# Side-chain changes in a minibinder against a secondary thiamine-phosphate synthase enzyme

The target was a bacterial secondary thiamine-phosphate synthase enzyme.

Target sequence: MEIKVKTTKHDEILDITDKIAELIKNEETEEGMCFVFVKHTTCAVTTSEYTNDVKQDFLDFLRKITPQINFRHDQKHSPDHLLSSLIGPSLSIPIKDGALDLGTWQRVFLVELSGPKERTISVTIIDE

Starting binder sequence: GPSLERLRRSPRVTLYLFRLPDRTVYVVLVRDADGYAQYVEEFAEAQRAEAEALGDELIAADRANQ

Predicted starting complex, target first:
């Protein structure tokens, strides 16, 4: 299954939790595993605890930890690729009682690092 | 199609093999007494030995607490 989203900024975080939860509801999976994967090298997926203001703080943090060095691969886009690789392209989330087994405040984020772009998110749901 | 196999298990710990459409992964899952996840780690197919080592360690610890 695939989720398609359009990002509108160079750096952007989208909460995709409810989109995934709707897929689980439609599959009628009560117990199992949800695998989330992005096939892109300049965006990532992760989980984080957040309020609405935390998204911008997270993006600001990522750019502050990026060193100002001469990148050998692609001077303009190397930080975007490296940050994406550091965060990671995949998640494994258990399904319990028909829902993503997340912590109370935990959400699933798509982290855009080279937008605006259309991004495809692969979601695989396996019944236990 | 996508599938799972439970390779090793104890009351709270399971080592899975998942076959996804484009990759195979191993997962170590630890559950609390109510069945909710306490720990989840995914391993790439090439990391089978690492997955089995962690799974065996956690299973042994779980069994020792029975």

All structures and effects on binding described here were computed, not measured in an experiment.

## 1. P2->Y + F18->W

In the starting binder, loop residue P2 rested against target T124 and I126, and F18 on strand 2 against target M33, F35 and I126. Enlarging both gave a predicted loss. The variant could not be placed reliably on the target; crowding by one or both new rings was a possible cause.

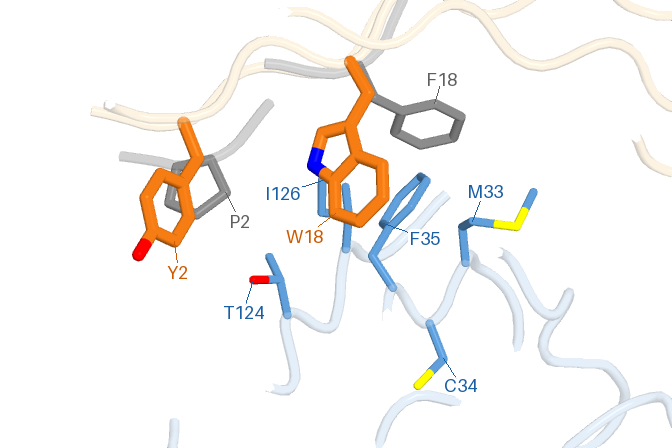
P2->Y + F18->W overlaid on the earlier pose, with old side chains gray, new ones orange, and target M33, F35, T124 and I126 blue. Dashes in these pictures mark polar contacts in a single prediction; a bond that most other predictions lack is treated as absent in the text.

## 2. R6->Q + P21->V

Binder R6 on strand 1 formed a salt bridge with target E128, while loop residue P21 touched target T124. The changes were predicted to destabilize the complex. Q6 offered E128 a hydrogen bond without an opposing charge, and V21 made no lasting contact. Either difference could have been responsible.

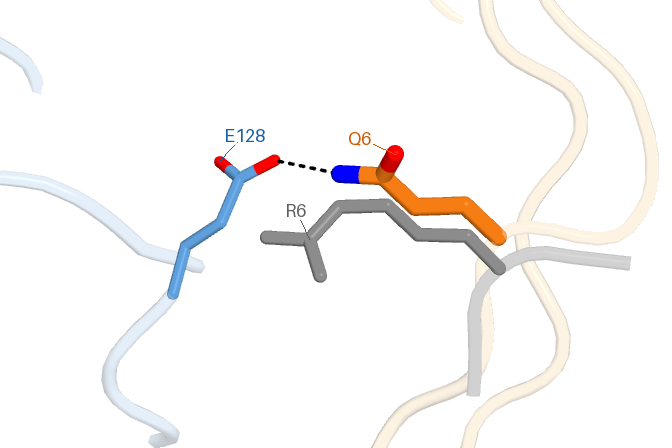
R6->Q beside target E128.

## 3. F18->Y + E42->S

Binder F18 covered target M33, F35 and I126, and E42 on strand 4 hydrogen-bonded to target S92. A predicted gain made this variant the best design so far. Y18 and S42 kept the same partners, so the contacts did not explain the improvement, though serine may have avoided the cost of partly burying a charge.

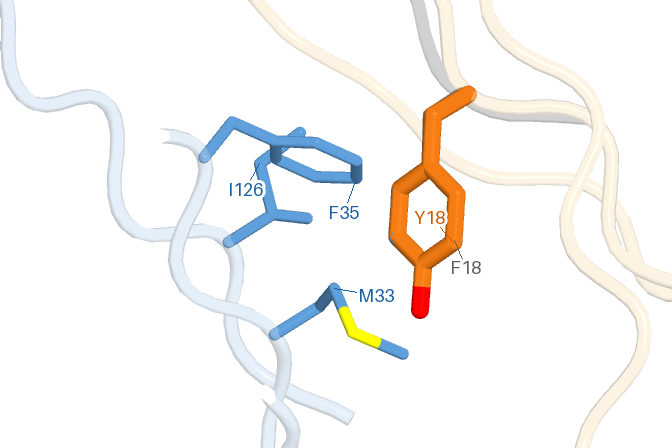
F18->Y against target M33, F35 and I126.

## 4. Y18->S + S42->L

The binder's newly adopted Y18 lay on target M33, F35 and I126, with S42 bonded to target S92. Replacing both brought a large predicted loss. S18 reached only F35, while L42 touched F35 and S92 without a hydrogen bond; binder Y36 also lost its bond to target D97. Uncovering hydrophobic surface and giving up polar bonds may both have contributed.

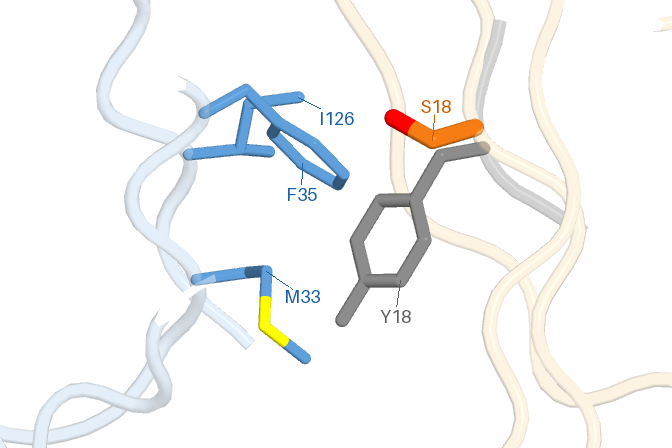
Y18->S with target M33, F35 and I126.

## 5. Y18->L + L20->V + R23->Q + L29->V

On binder strand 2, Y18 contacted target M33, F35 and I126, and L20 shared the last two. On strand 3, R23 met target F37, and L29 grazed target M33 and P94. Together the changes were predicted to stabilize the complex, and all were carried forward.

L18 kept its partners, V20 met target F35 and T124, Q23 spanned F35 and F37, and V29 settled on P94. Binder L4 gained target G32 and M33, and binder Y16 also reached M33, although some contacts disappeared, including the salt bridge from binder R31 to target E128. Smaller side chains may have let the two sheets fit more closely.

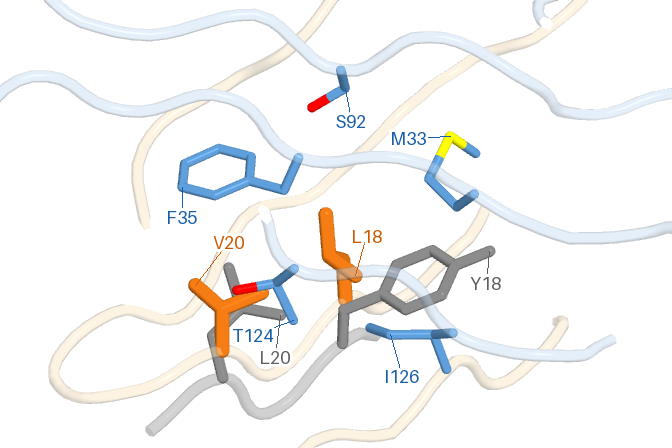
Y18->L + L20->V facing target M33, F35, T124 and I126.

## 6. R31->Q + D34->N

Binder R31 on strand 3 only brushed target P94 and E128, as loop residue D34 did target K96. Neutralizing the pair produced a predicted loss. Q31 had no stable contact, and N34 stayed marginal. The original charges may have attracted E128 and K96 from a distance.

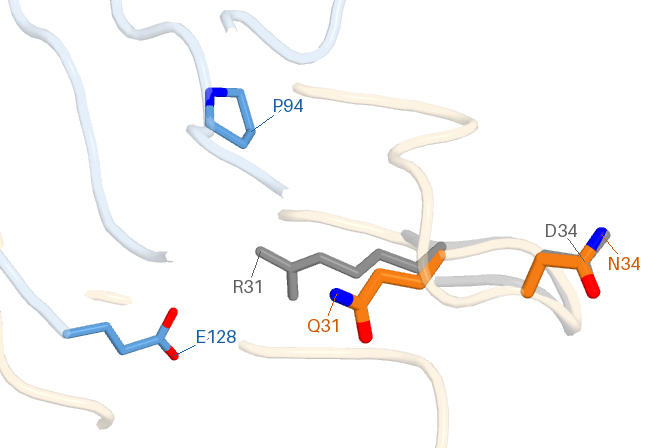
R31->Q + D34->N near target P94 and E128.

## 7. Y16->I + Y36->W

Y16 on binder strand 2 lay against target M33 and hydrogen-bonded to target E128; loop residue Y36 leaned on target K96 and D101. The variant was predicted to destabilize the complex greatly. W36 kept both partners, but I16 hardly reached M33 and lost E128, and binder L18 left target F35. Removing Y16 was the likelier cause, since isoleucine lacks its reach and hydroxyl.

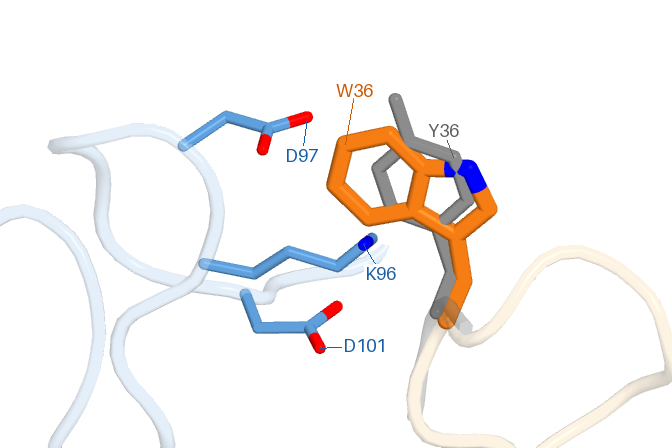
Y36->W beside target K96, D97 and D101.

## 8. L18->F + Y36->N

Binder L18 occupied the target's M33, F35 and I126 patch, and Y36 adjoined target K96 and D101. The result was a predicted loss. F18 added target C34, whereas N36 scarcely touched its partners. The missing tyrosine ring or the extra bulk at position 18 could have accounted for it.

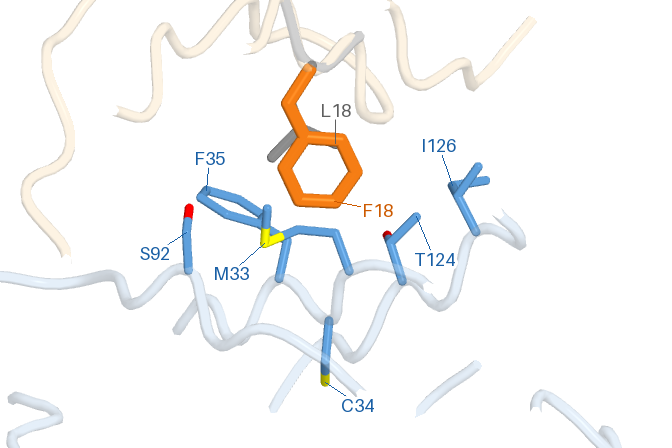
L18->F among target M33, C34, F35 and I126.

## 9. L4->F + R6->Y + V25->L + A37->I

L4 on binder strand 1 nestled among target G32, M33, I126 and E128, and R6 paired with E128. V25 on strand 3 touched target F35, and the loop backbone at A37 bonded to target D101. A large predicted loss followed. With no dependable model of the complex, overcrowding by the bulkier residues remained a conjecture.

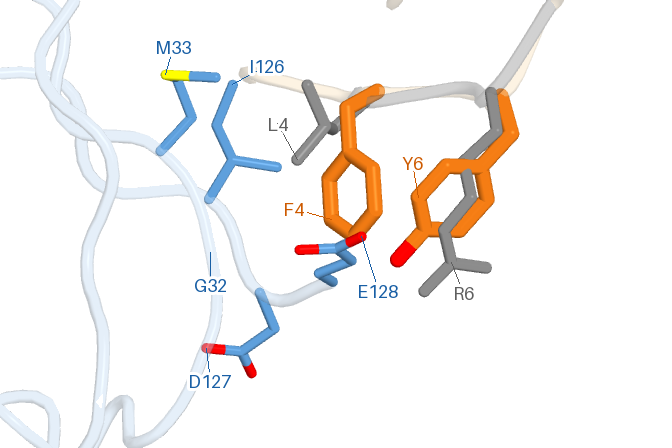
L4->F + R6->Y overlaid on the earlier pose, near target G32, M33, I126 and E128.

## 10. E41->Q + S42->Q

On binder strand 4, E41 had no persistent partner, and S42 hydrogen-bonded to target S92. The two glutamines yielded a predicted gain and became part of the best design so far. Q41 stayed out of contact, but Q42 bonded to the backbones and side chains of target S90 and S92 and lay along L91. Its longer reach and an amide that both donates and accepts hydrogen bonds probably suited this strand, though removing the charge at 41 may also have helped.

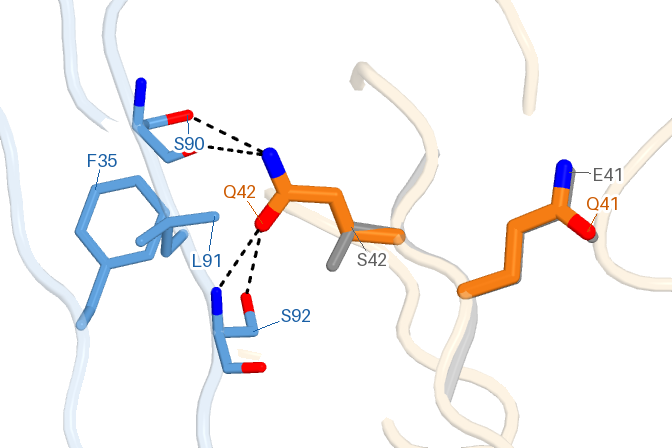
E41->Q + S42->Q with target F35, S90, L91 and S92.

## 11. Y16->S + Q23->L + D34->E + V40->L

Binder Y16 engaged target M33 and E128, Q23 covered target F35 and F37, D34 skimmed target K96, and V40 on strand 4 met target P94. The predicted loss was large. Positions 23, 34 and 40 kept their partners, but S16 lost contact, and binder L4 came away from target G32, M33 and I126. This suggested that Y16 also supported the neighbouring strand's packing.

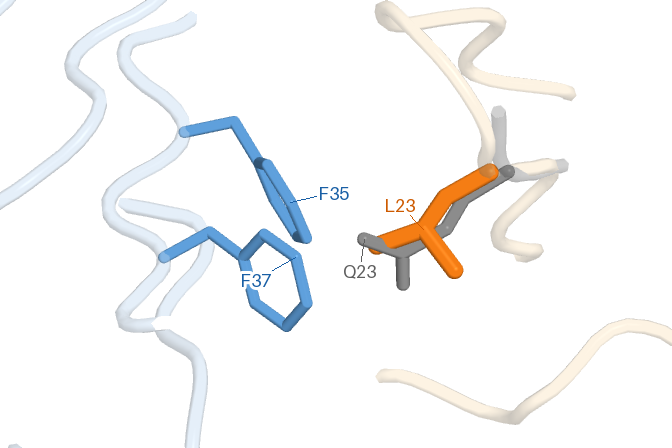
Q23->L against target F35 and F37.

## 12. L4->Y + R6->Y

Binder L4 touched target G32, M33, I126 and E128, next to R6's salt bridge with E128. Tyrosines at both positions were predicted to destabilize the complex. Y4 lost G32 and M33, and Y6 replaced the ion pair with a hydrogen bond. Binder L18 and Q42 also lost contacts, perhaps because the rings shifted the sheet.

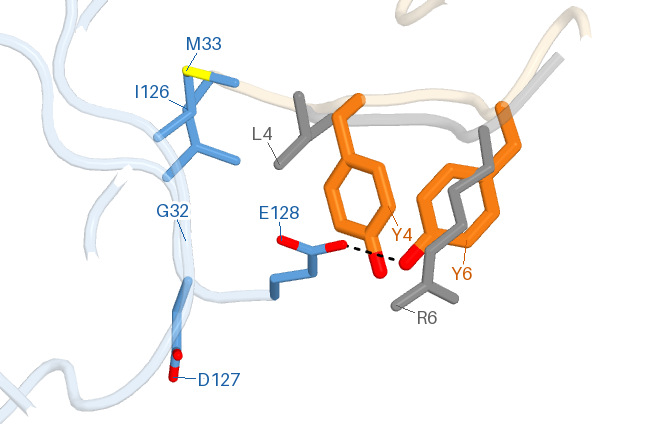
L4->Y + R6->Y near target G32, M33, I126 and E128.

## 13. T14->V + Q23->R + A37->S + A61->L

Binder T14 on strand 2 and A61 in the helix had no regular target partners. Q23 rested on target F35 and F37, and A37's backbone bonded to target D101. This combination gave a predicted loss. R23 kept both partners, S37 added hydrogen bonds to D101, and the other two remained out of contact, leaving the result unexplained.

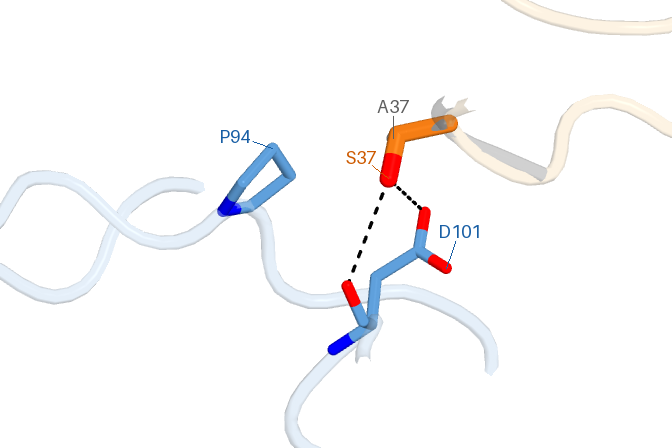
A37->S beside target P94 and D101.

## 14. V27->I + R31->E

On binder strand 3, V27 contacted target M33 and S92, and R31 lay just within reach of target P94 and E128. The pair of changes was predicted to destabilize the complex strongly. I27 kept its partners and E31 found none, while binder L4 lost target G32 and L18 lost target M33. Repulsion between E31 and E128 was plausible, as was wedging by the larger I27.

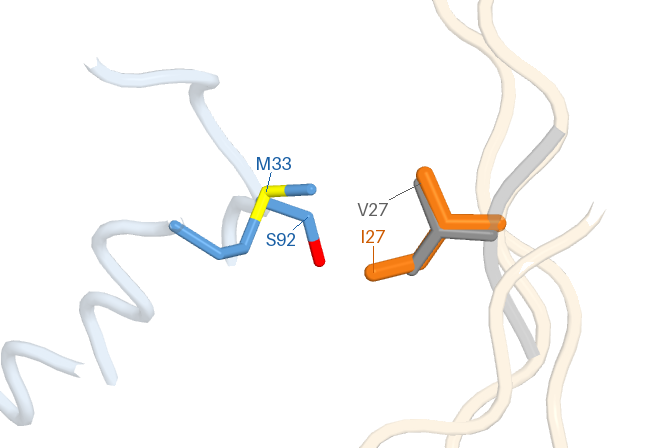
V27->I with target M33 and S92.

## 15. L4->M + P21->F + Q23->E + Q42->R

Binder L4 sat by target M33 and I126, P21 grazed target T124, Q23 met target F35 and F37, and Q42 bonded to target S90 and S92. Changing all four caused a large predicted loss. No trustworthy bound arrangement emerged, so the contacts could not identify a cause.

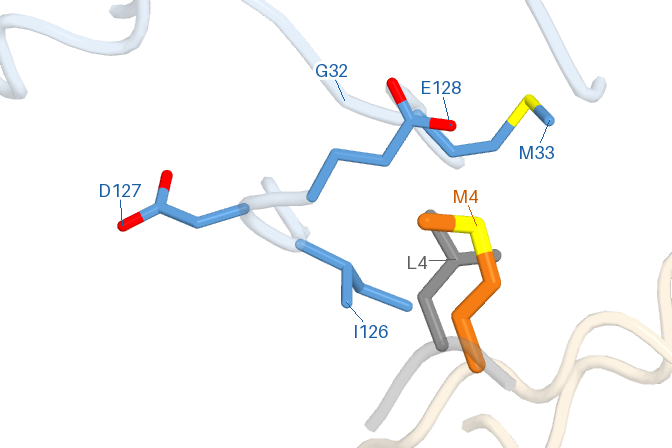
L4->M near target G32, M33, I126 and E128.

## 16. V25->I + Y36->F

Binder V25 touched target F35, and Y36 touched target K96 and D101. Predicted stability was essentially unchanged, and the variant was not adopted. I25 still met F35, while F36 retained only K96. An extra methyl group and a missing hydroxyl seemed tolerable, at least together.

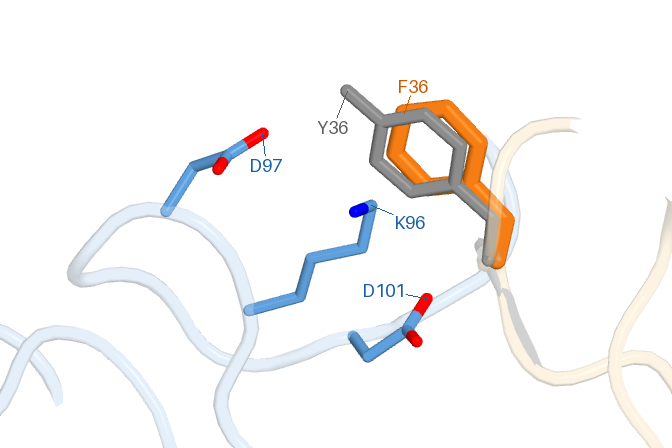
Y36->F beside target K96, D97 and D101.

## 17. L17->R + V20->H + Q23->R + Q42->E

L17 on binder strand 2 had no lasting target contact. V20 met target F35 and T124, Q23 target F35 and F37, and Q42 the target strand from S90 to S92. There was a large predicted loss, and the binder's placement became uncertain. Polar or charged groups around F35 may have been costly, or R17 may have disturbed the binder's fold.

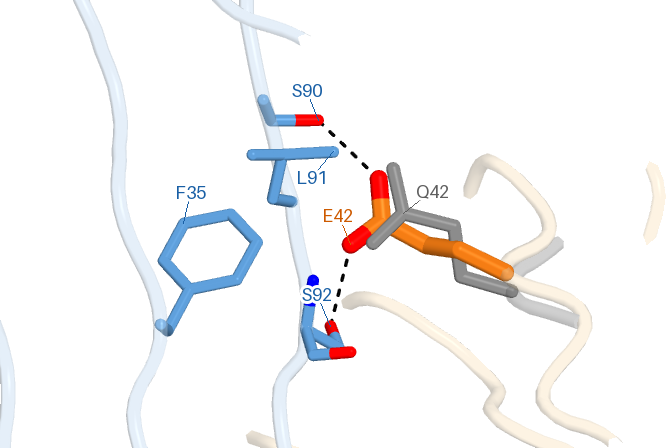
Q42->E with target F35, S90, L91 and S92.

## 18. L18->F + V20->L + V29->L + Q42->E

Binder L18 and V20 shared target F35, V29 touched target P94, and Q42 bonded to target S90 and S92. Restoring the starting residues was predicted to destabilize the complex severely. Most contacts survived, but E42 lacked the bond to S90's backbone, and binder L4 lost target G32. Both the added bulk and the loss of the amide donor may have mattered.

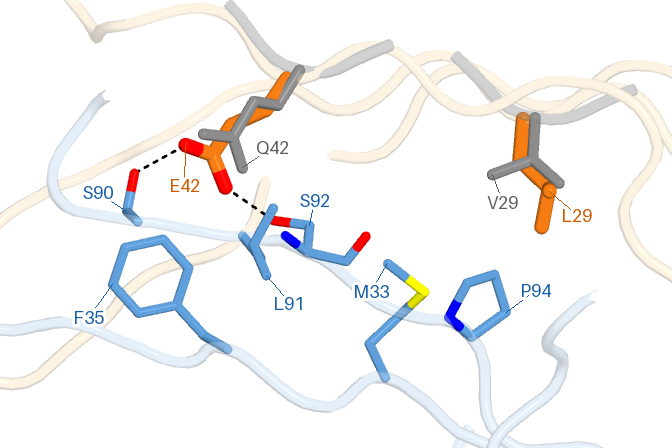
V29->L + Q42->E near target F35, S90, S92 and P94.

## 19. V20->H + Q42->E

Binder V20 lay on target F35 and T124, while Q42 held target S90 and S92. This variant showed a large predicted loss. H20 added a hydrogen bond to T124, but E42 again missed S90's backbone, and binder L4 again lost target G32. The new bonding probably could not repay the cost of stripping water from histidine and glutamate.

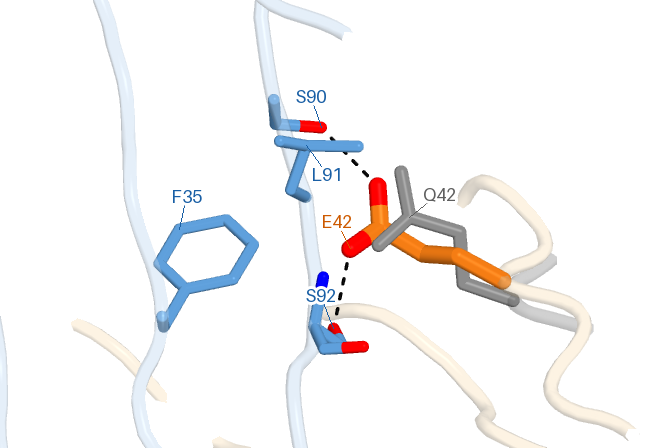
Q42->E alongside target F35, S90, L91 and S92.

## What this target wants from a binder

The best design overall was variant 10, a large predicted gain over the start. It carried F18->L + L20->V + R23->Q + L29->V + E41->Q + E42->Q.

Final binder sequence: GPSLERLRRSPRVTLYLLRVPDQTVYVVVVRDADGYAQYVQQFAEAQRAEAEALGDELIAADRANQ

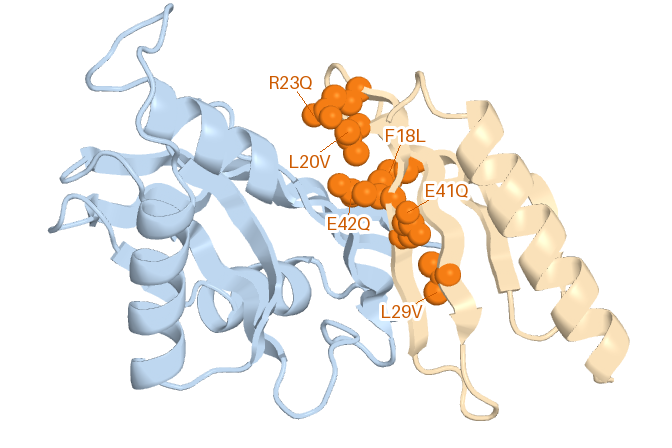
The final complex, with the target pale blue, the binder pale orange, and side chains that differ from the start as orange spheres.

The predictions favored compact aliphatic side chains across the binder's sheet: L4, L18, V20, V25 and V27 over the target's M33, F35 and I126 patch, and V29 and V40 on target P94. Around these, they favored neutral Q42 for bonding to target S90 and S92, Q23 over target F35 and F37, and R6 and Y16 for target E128. A ring at binder position 36 against target K96 and the backbone bond from A37 to target D101 completed that rim.

The predictions disfavored variants with aromatics at binder position 4, serine at 18, histidine at 20 or a charge at 42, and those lacking R6, Y16 or R31. Because changes always came in groups, each preference remained an inference. Extra contacts alone did not ensure a predicted gain; close fit and matched polarity appeared to count for more.